Designing a nanobody against a Hyphomonas twin-arginine translocation pathway signal protein

Our target was this protein, or possibly one domain of it: MATACNSLPNEISRQDIDSESQQALNKLTSENSAARAIAGQSRAVLIFPSIVKAGLGVGGAFGEGQMRKGGVVTDYYSTFTGSWGLQAGAQKYGYAVFLMNNDAVKYVEDSDGWEIGVGPTVVLVNAGMAENLSTSTLKEDAYAFIFDQKGLMAGVSIEGTKITKLEK

And we started from this nanobody: QVQLQESGGGLVQAGGSLRLSCAASGTTFRILYSGWYRQAPGKQREWVAGILGSGATYYADFVKGRFTISRDNAKNTVFLQMNSLKPEDTAVYYCNRVELDGDEIYDPWGKGTQVTVSS

Predicted complex (target, then binder):
Amino acid sequence: MATACNSLPNEISRQDIDSESQQALNKLTSENSAARAIAGQSRAVLIFPSIVKAGLGVGGAFGEGQMRKGGVVTDYYSTFTGSWGLQAGAQKYGYAVFLMNNDAVKYVEDSDGWEIGVGPTVVLVNAGMAENLSTSTLKEDAYAFIFDQKGLMAGVSIEGTKITKLEK
Amino acid sequence: QVQLQESGGGLVQAGGSLRLSCAASGTTFRILYSGWYRQAPGKQREWVAGILGSGATYYADFVKGRFTISRDNAKNTVFLQMNSLKPEDTAVYYCNRVELDGDEIYDPWGKGTQVTVSS
Repeated sequence: MATACNSLPNEISRQDIDSESQQALNKLTSENSAARAIAGQSRAVLIFPSIVKAGLGVGGAFGEGQMRKGGVVTDYYSTFTGSWGLQAGAQKYGYAVFLMNNDAVKYVEDSDGWEIGVGPTVVLVNAGMAENLSTSTLKEDAYAFIFDQKGLMAGVSIEGTKITKLEK
Repeated sequence: QVQLQESGGGLVQAGGSLRLSCAASGTTFRILYSGWYRQAPGKQREWVAGILGSGATYYADFVKGRFTISRDNAKNTVFLQMNSLKPEDTAVYYCNRVELDGDEIYDPWGKGTQVTVSS
């Protein structure tokens, strides 16, 4: 009752999260030079390889993922954005947040549910921005990427997104 | 396929409490999410609360600590404890689940249970 228990995913789910996260990061950084450069300067990455947007009348975007530091998984996380309204079918996509300095990493690790936009500054990098981004001027605390999904999705929003560390 | 059935709705006075249940039956795949939604007449269905496969919980702002989502995995049942009910909470409440089988997404809905909060 007292503590909302955000239990770790079961063993099969953790194995899936690890494998899918590695595949998603490899794909993102191989296909996008801005993501590759940002990843190389980052201190950590939060990666949610399979965010699902539920359909039928109302939608939410949710997923489970992990934090990696230097390629090593340190913690598991969940993400959720509640919404409503009619949506075309369910969709699956990847979401990566590269944390660029140790203060940003500490903020996220110490948070009891991090709401994007609070604390560290986060810039969502779209395709146009990625083409023009200069790595010599990377000034934000964090850069986020949303990438390839199975199925159709009409826009993806990070507004109201909460990221919660799962207990070990 | 999973089938969902809500129960626990009814008529209650303002300030009262209700506990909704959502029992699931049938074949279950990897459960990513279970949630509660509501729809008042003439309005769009709106999200109320959600619980992820891990147990992480999330609530719409209008809940303001009045509702609690929980889960009993052994009984394959999700609950919504609703306290301090207001007339504005009057709606049909639906449960929903999202399951993943490889790349296939299944998001069944229950049939709904009526909640009516009187002044």

Numbering runs sequentially along each chain, not by an antibody scheme. The structures and binding effects here were all computed, and none was observed experimentally.

The nanobody initially lay across target strands carrying Phe62, Glu64, Ser78 and Phe80, and reached loops carrying Val52, Leu56 and Gln91. Each step mutated the best binder so far, which we'll call the baseline.

1. With phenylalanine in place of Val98, in CDR3, predicted binding appeared enhanced. Valine had rested on the target's Phe62, whereas the ring settled on its Val52. The pose shifted, and the binder's Arg30 reached the target's Asp16. The larger hydrophobic group may have favored this new seating, and we carried it forward.

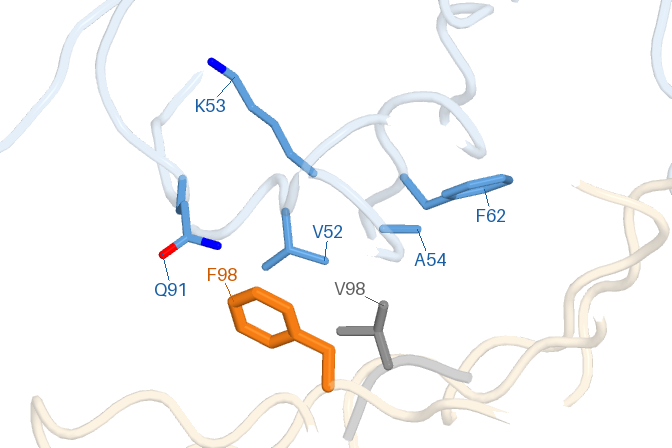
Phenylalanine in place of Val98 near the target's Val52 and Phe62, with the old side chain gray, the new one orange and target residues blue. The close-ups each come from a single predicted structure, whose polar contacts are dashed; only those that persist from model to model count as bonds in the text.

2. Aspartate in place of Leu52, in CDR2, was a large predicted setback. Leucine had lain against the target's Phe62 and Glu64, and the variant had no reliable pose. A negative charge between an aromatic ring and another acid was probably a poor match.

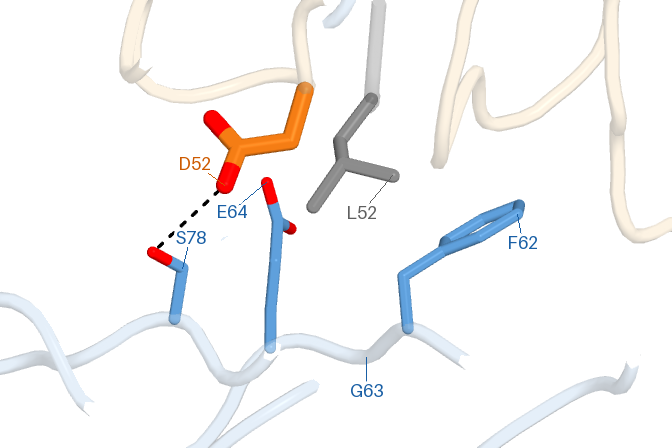
Aspartate in place of Leu52, beside the target's Phe62 and Glu64.

3. With histidine in place of Arg30, in CDR1, and tryptophan in place of Tyr58, in CDR2, computed affinity decreased. Arginine had formed salt bridges with the target's Asp16 and Glu20. Tyrosine had packed against its Phe62 and Phe80 and hydrogen-bonded to Ser78. No convincing pose emerged, and either the lost charge or the lost hydroxyl could have mattered.

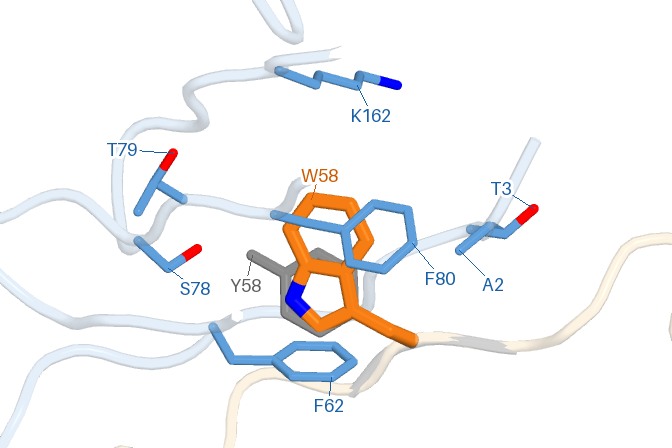
Tryptophan in place of Tyr58, overlaid on the earlier pose near the target's Phe62, Ser78 and Phe80.

4. We then evaluated histidine in place of Arg30, isoleucine in place of Gly55 and threonine in place of Asp107. This binder was predicted to bind far more weakly than the baseline, and it too lacked a dependable pose. Its glycine in CDR2 had only grazed the target's Glu64, and its aspartate in CDR3 the target's Leu56 and Gln91. Short, mostly neutral histidine was unlikely to sustain arginine's salt bridges, though all three mutations remained suspects.

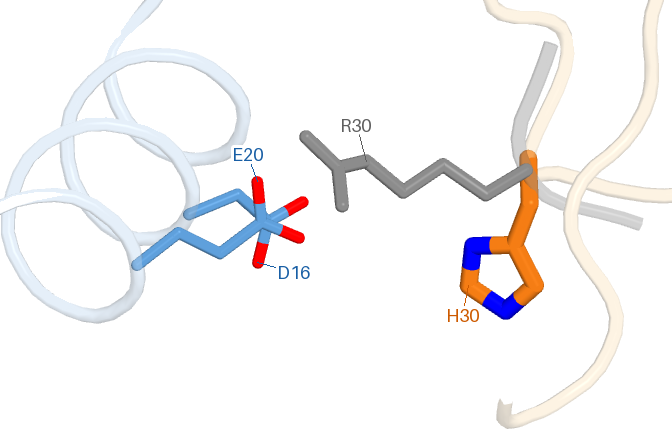
Histidine in place of Arg30, overlaid on the earlier pose near the target's Asp16 and Glu20.

5. Per the model, proline in place of Gly53, leucine in place of Ser54 and valine in place of Phe98 together probably enhanced recognition. In CDR2, proline firmed up a glancing contact with the target's Glu64. Leucine gave up serine's side-chain hydrogen bond to Glu64 but kept the backbone one, and nestled among the target's Asn10, Arg14, Ile17, Tyr76 and Leu166. Valine still touched the target's Val52. Filling that space between helix and strands plausibly helped, and all three mutations entered the baseline.

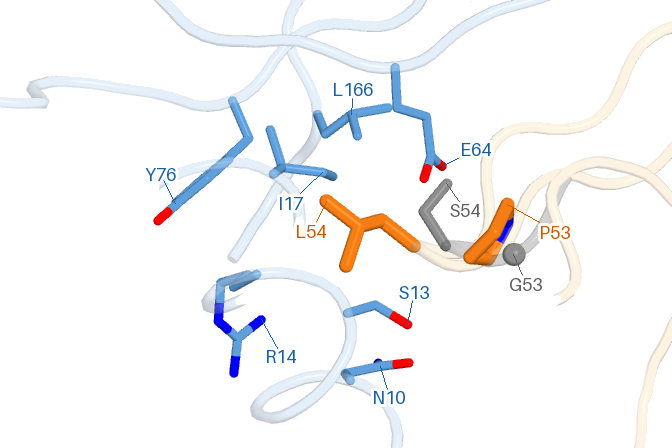
Leucine in place of Ser54 and proline in place of Gly53, near the target's Arg14, Ile17, Glu64 and Tyr76.

6. In the presence of alanine in place of Asp107, predicted binding appeared diminished. Aspartate had merely brushed the target's Leu56, and alanine made no lasting contact. Yet the pose moved, and the binder's Arg30 lost its salt bridge to the target's Asp16. The local contacts did not explain this.

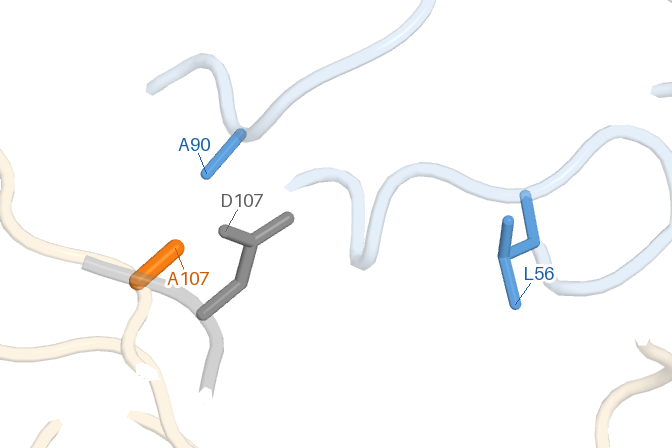
Alanine in place of Asp107, near the target's Leu56 and Ala90.

7. Tyrosine in place of Pro53, methionine in place of Val98 and histidine in place of Ile105 amounted to a predicted setback. Tyrosine added contacts with the target's Ile12 and Ile17, and methionine with its Gln91. But in CDR3, histidine lost isoleucine's hold on the target's Gln91 and Lys92, and as the pose shifted, the binder's Arg30 lost its salt bridge to Glu20. The new contacts apparently did not make up for the old ones.

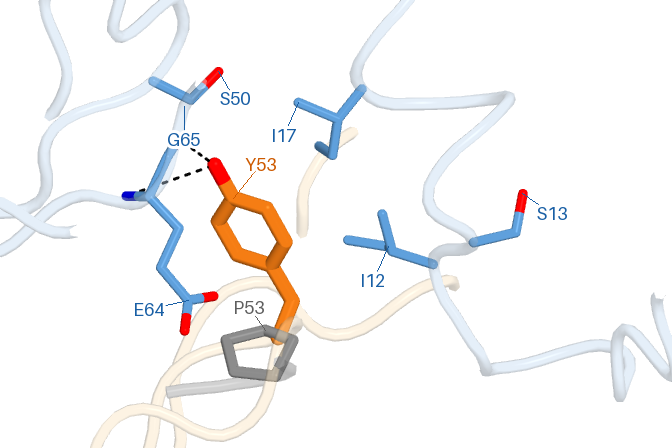
Tyrosine in place of Pro53, near the target's Ile12, Ile17 and Glu64.

8. As a result of tyrosine in place of Leu32, threonine in place of Leu52 and serine in place of Tyr58, computed affinity fell sharply. The binder shifted, and CDR1 position 32 left the target's Ser50 and Val52 for Ile12. Threonine hydrogen-bonded to the target's Glu64 but lost Phe62 and Gly63. Serine kept the target's Phe80, losing Phe62 and the bond to Ser78. Small polar groups probably covered this aromatic surface poorly.

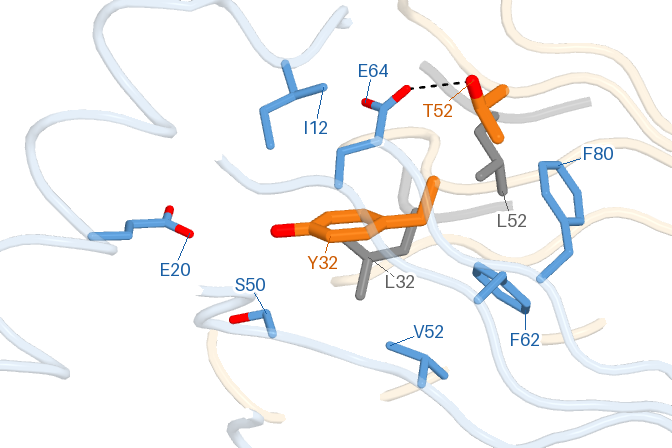
Threonine in place of Leu52 and tyrosine in place of Leu32, near the target's Ile12, Val52, Phe62 and Glu64.

9. Next came phenylalanine in place of Arg30 and asparagine in place of Asp107. This binder was expected to bind much more weakly than the baseline. In a shifted pose, asparagine touched the target's Ala90, while phenylalanine only skimmed its Asp16 and could form no salt bridges. That acidic patch seemed to favor a positive charge, although neither mutation was isolated here.

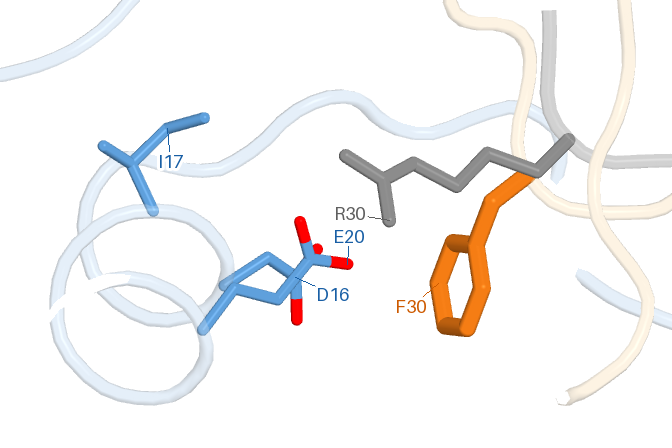
Phenylalanine in place of Arg30, near the target's Asp16 and Glu20.

10. In the model, phenylalanine in place of Tyr33, phenylalanine in place of Val98 and aspartate in place of Glu104 probably improved recognition. Without its hydroxyl, the CDR1 ring kept the target's Ala54 and Phe62 and added Val52. The binder's Phe98 extended from the target's Val52 to Ala54 and Gln91. Neither acid at CDR3 position 104 made steady contact. Fuller nonpolar cover of the target's loop was a plausible cause, and we kept all three.

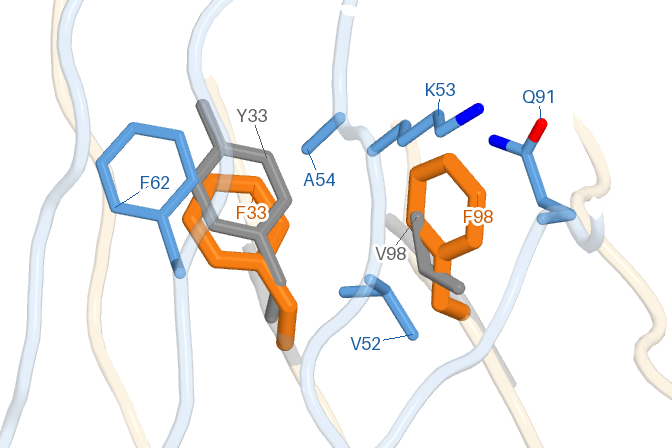
Phenylalanine in place of both Val98 and Tyr33, near the target's Val52, Ala54, Phe62 and Gln91.

11. With asparagine in place of Ser34, in CDR1, and tryptophan in place of Phe98, modelled binding appeared enhanced. Position 34 had no steady contact before or after. Tryptophan retained the target's Val52, Ala54 and Gln91 and added Lys53. Its broader ring offered the simpler explanation, though asparagine could have acted indirectly. This pair joined the baseline.

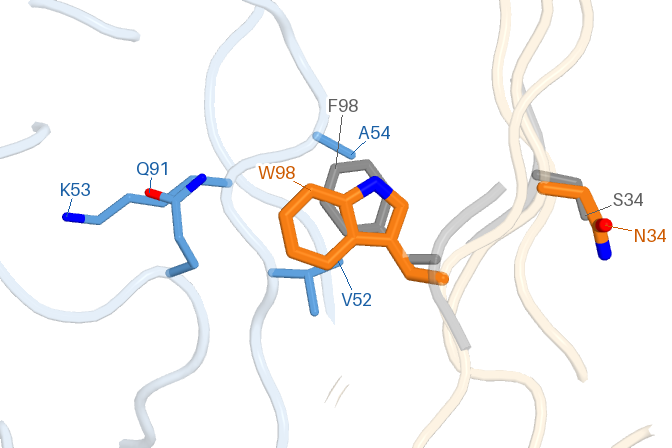
Tryptophan in place of Phe98 and asparagine in place of Ser34, with the target's Val52, Lys53, Ala54 and Gln91.

12. For isoleucine in place of Leu52 and valine in place of Ile105, the predicted verdict was a setback. Isoleucine kept the target's Glu64 but lost Gly63, and valine still touched its Lys92. Both mutations preserved hydrophobicity, so shape or reach may have mattered.

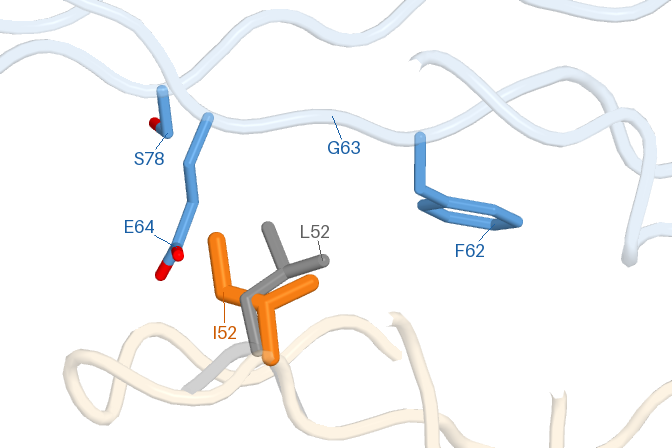
Isoleucine in place of Leu52, near the target's Gly63 and Glu64.

13. With asparagine in place of Leu32, serine in place of Leu54 and valine in place of Trp98, predicted affinity dropped steeply. Asparagine kept only the target's Val52, losing Ser50 and Lys92. Serine regained a side-chain hydrogen bond to the target's Glu64 but let go of the helix and Tyr76. Valine lost the target's Lys53 and Gln91, and the pose shifted. One hydrogen bond apparently could not replace so much packing.

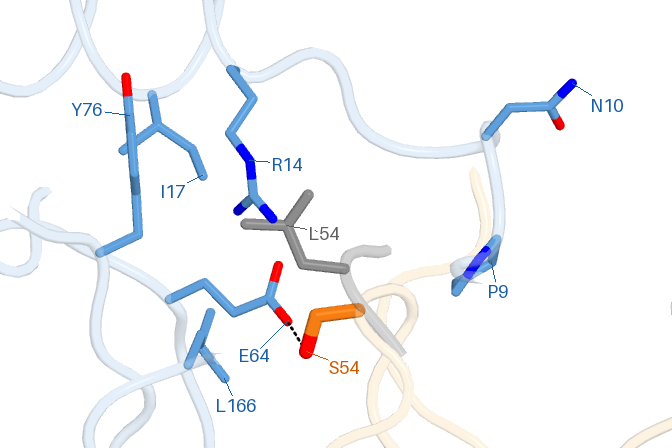
Serine in place of Leu54, near the target's Arg14, Ile17, Glu64 and Tyr76.

14. We evaluated serine in place of Pro53, valine in place of Trp98 and phenylalanine in place of Leu100. The model had this binder binding far more weakly than the baseline. Serine hydrogen-bonded to the target's Glu11, and the new CDR3 phenylalanine added Ile12 and Ser50 to leucine's contact with Lys92. But valine retreated to the target's Val52 and Phe62, and the binder's Phe33 lost Val52 and Ala54. The shifted pose probably sacrificed too much of that loop.

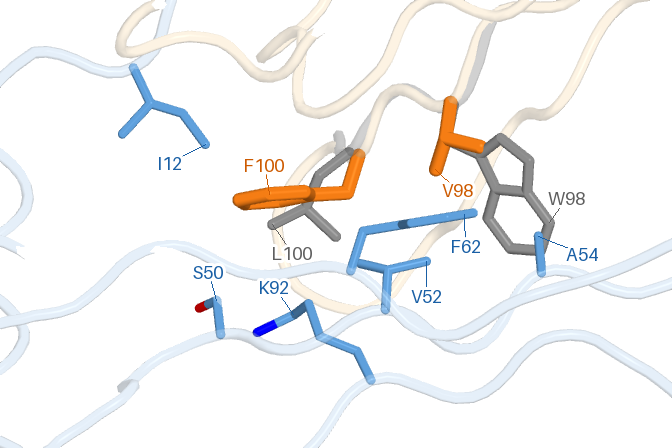
Valine in place of Trp98 and phenylalanine in place of Leu100, with the old binder overlaid on the new pose near the target's Val52, Ala54 and Lys92.

15. Per the model, histidine in place of Pro53 probably impaired recognition severely. Proline had packed on the target's Glu64. Histidine hydrogen-bonded to its Ser13 and, through the backbone, to Glu64, but the binder's Leu32 and Phe33 both lost the target's Val52. Since tyrosine and serine here had also accompanied setbacks despite new hydrogen bonds, proline's compact, rigid ring may have helped seat the binder.

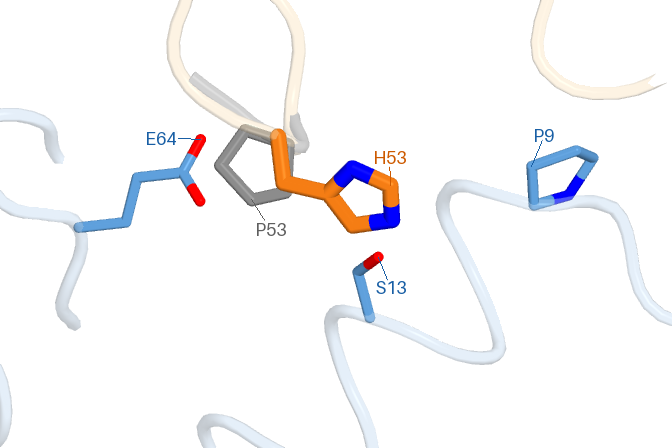
Histidine in place of Pro53, near the target's Ser13 and Glu64.

The best design was the one from step 11, with a confidently modelled interface and far better predicted binding than the start. It carried forward Phe33, Asn34, Pro53, Leu54, Trp98 and Asp104: QVQLQESGGGLVQAGGSLRLSCAASGTTFRILFNGWYRQAPGKQREWVAGILPLGATYYADFVKGRFTISRDNAKNTVFLQMNSLKPEDTAVYYCNRWELDGDDIYDPWGKGTQVTVSS

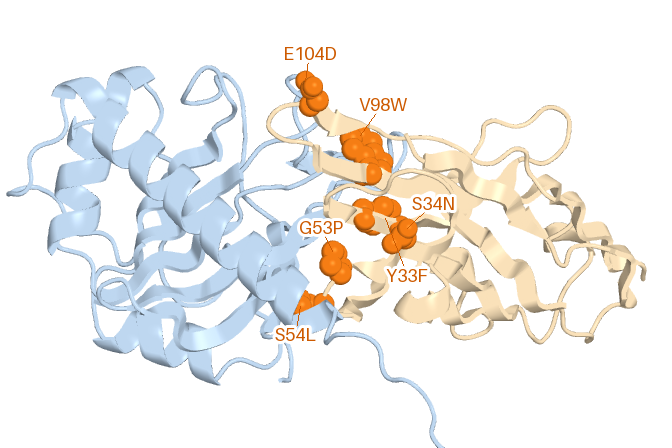
The final complex, with the target pale blue, the binder pale orange and side chains that differ from the start as orange spheres.

So what did this target want? The predictions favored nonpolar cover for its loop from Val52 to Ala54, supplied by the binder's Leu32, Phe33 and a large aromatic at 98, ideally tryptophan. Around the target's Glu64 they favored leucine at binder position 52, proline at 53 and leucine at 54, the last reaching the helix. They also favored the binder's Tyr58 over the target's Phe62 and Phe80, with its hydroxyl on Ser78, the binder's Arg30 opposite the target's Asp16 and Glu20, and its Ile105 against the target's Lys92.

The predictions argued against an acid at binder position 52, removing the charge at 30, or replacing Pro53 or Asp107, even though that aspartate scarcely touched the target. Many of the other preferences came from combined mutations and were less certain. Across the series, hydrogen bonds gained at the expense of snug packing tended to be a poor trade.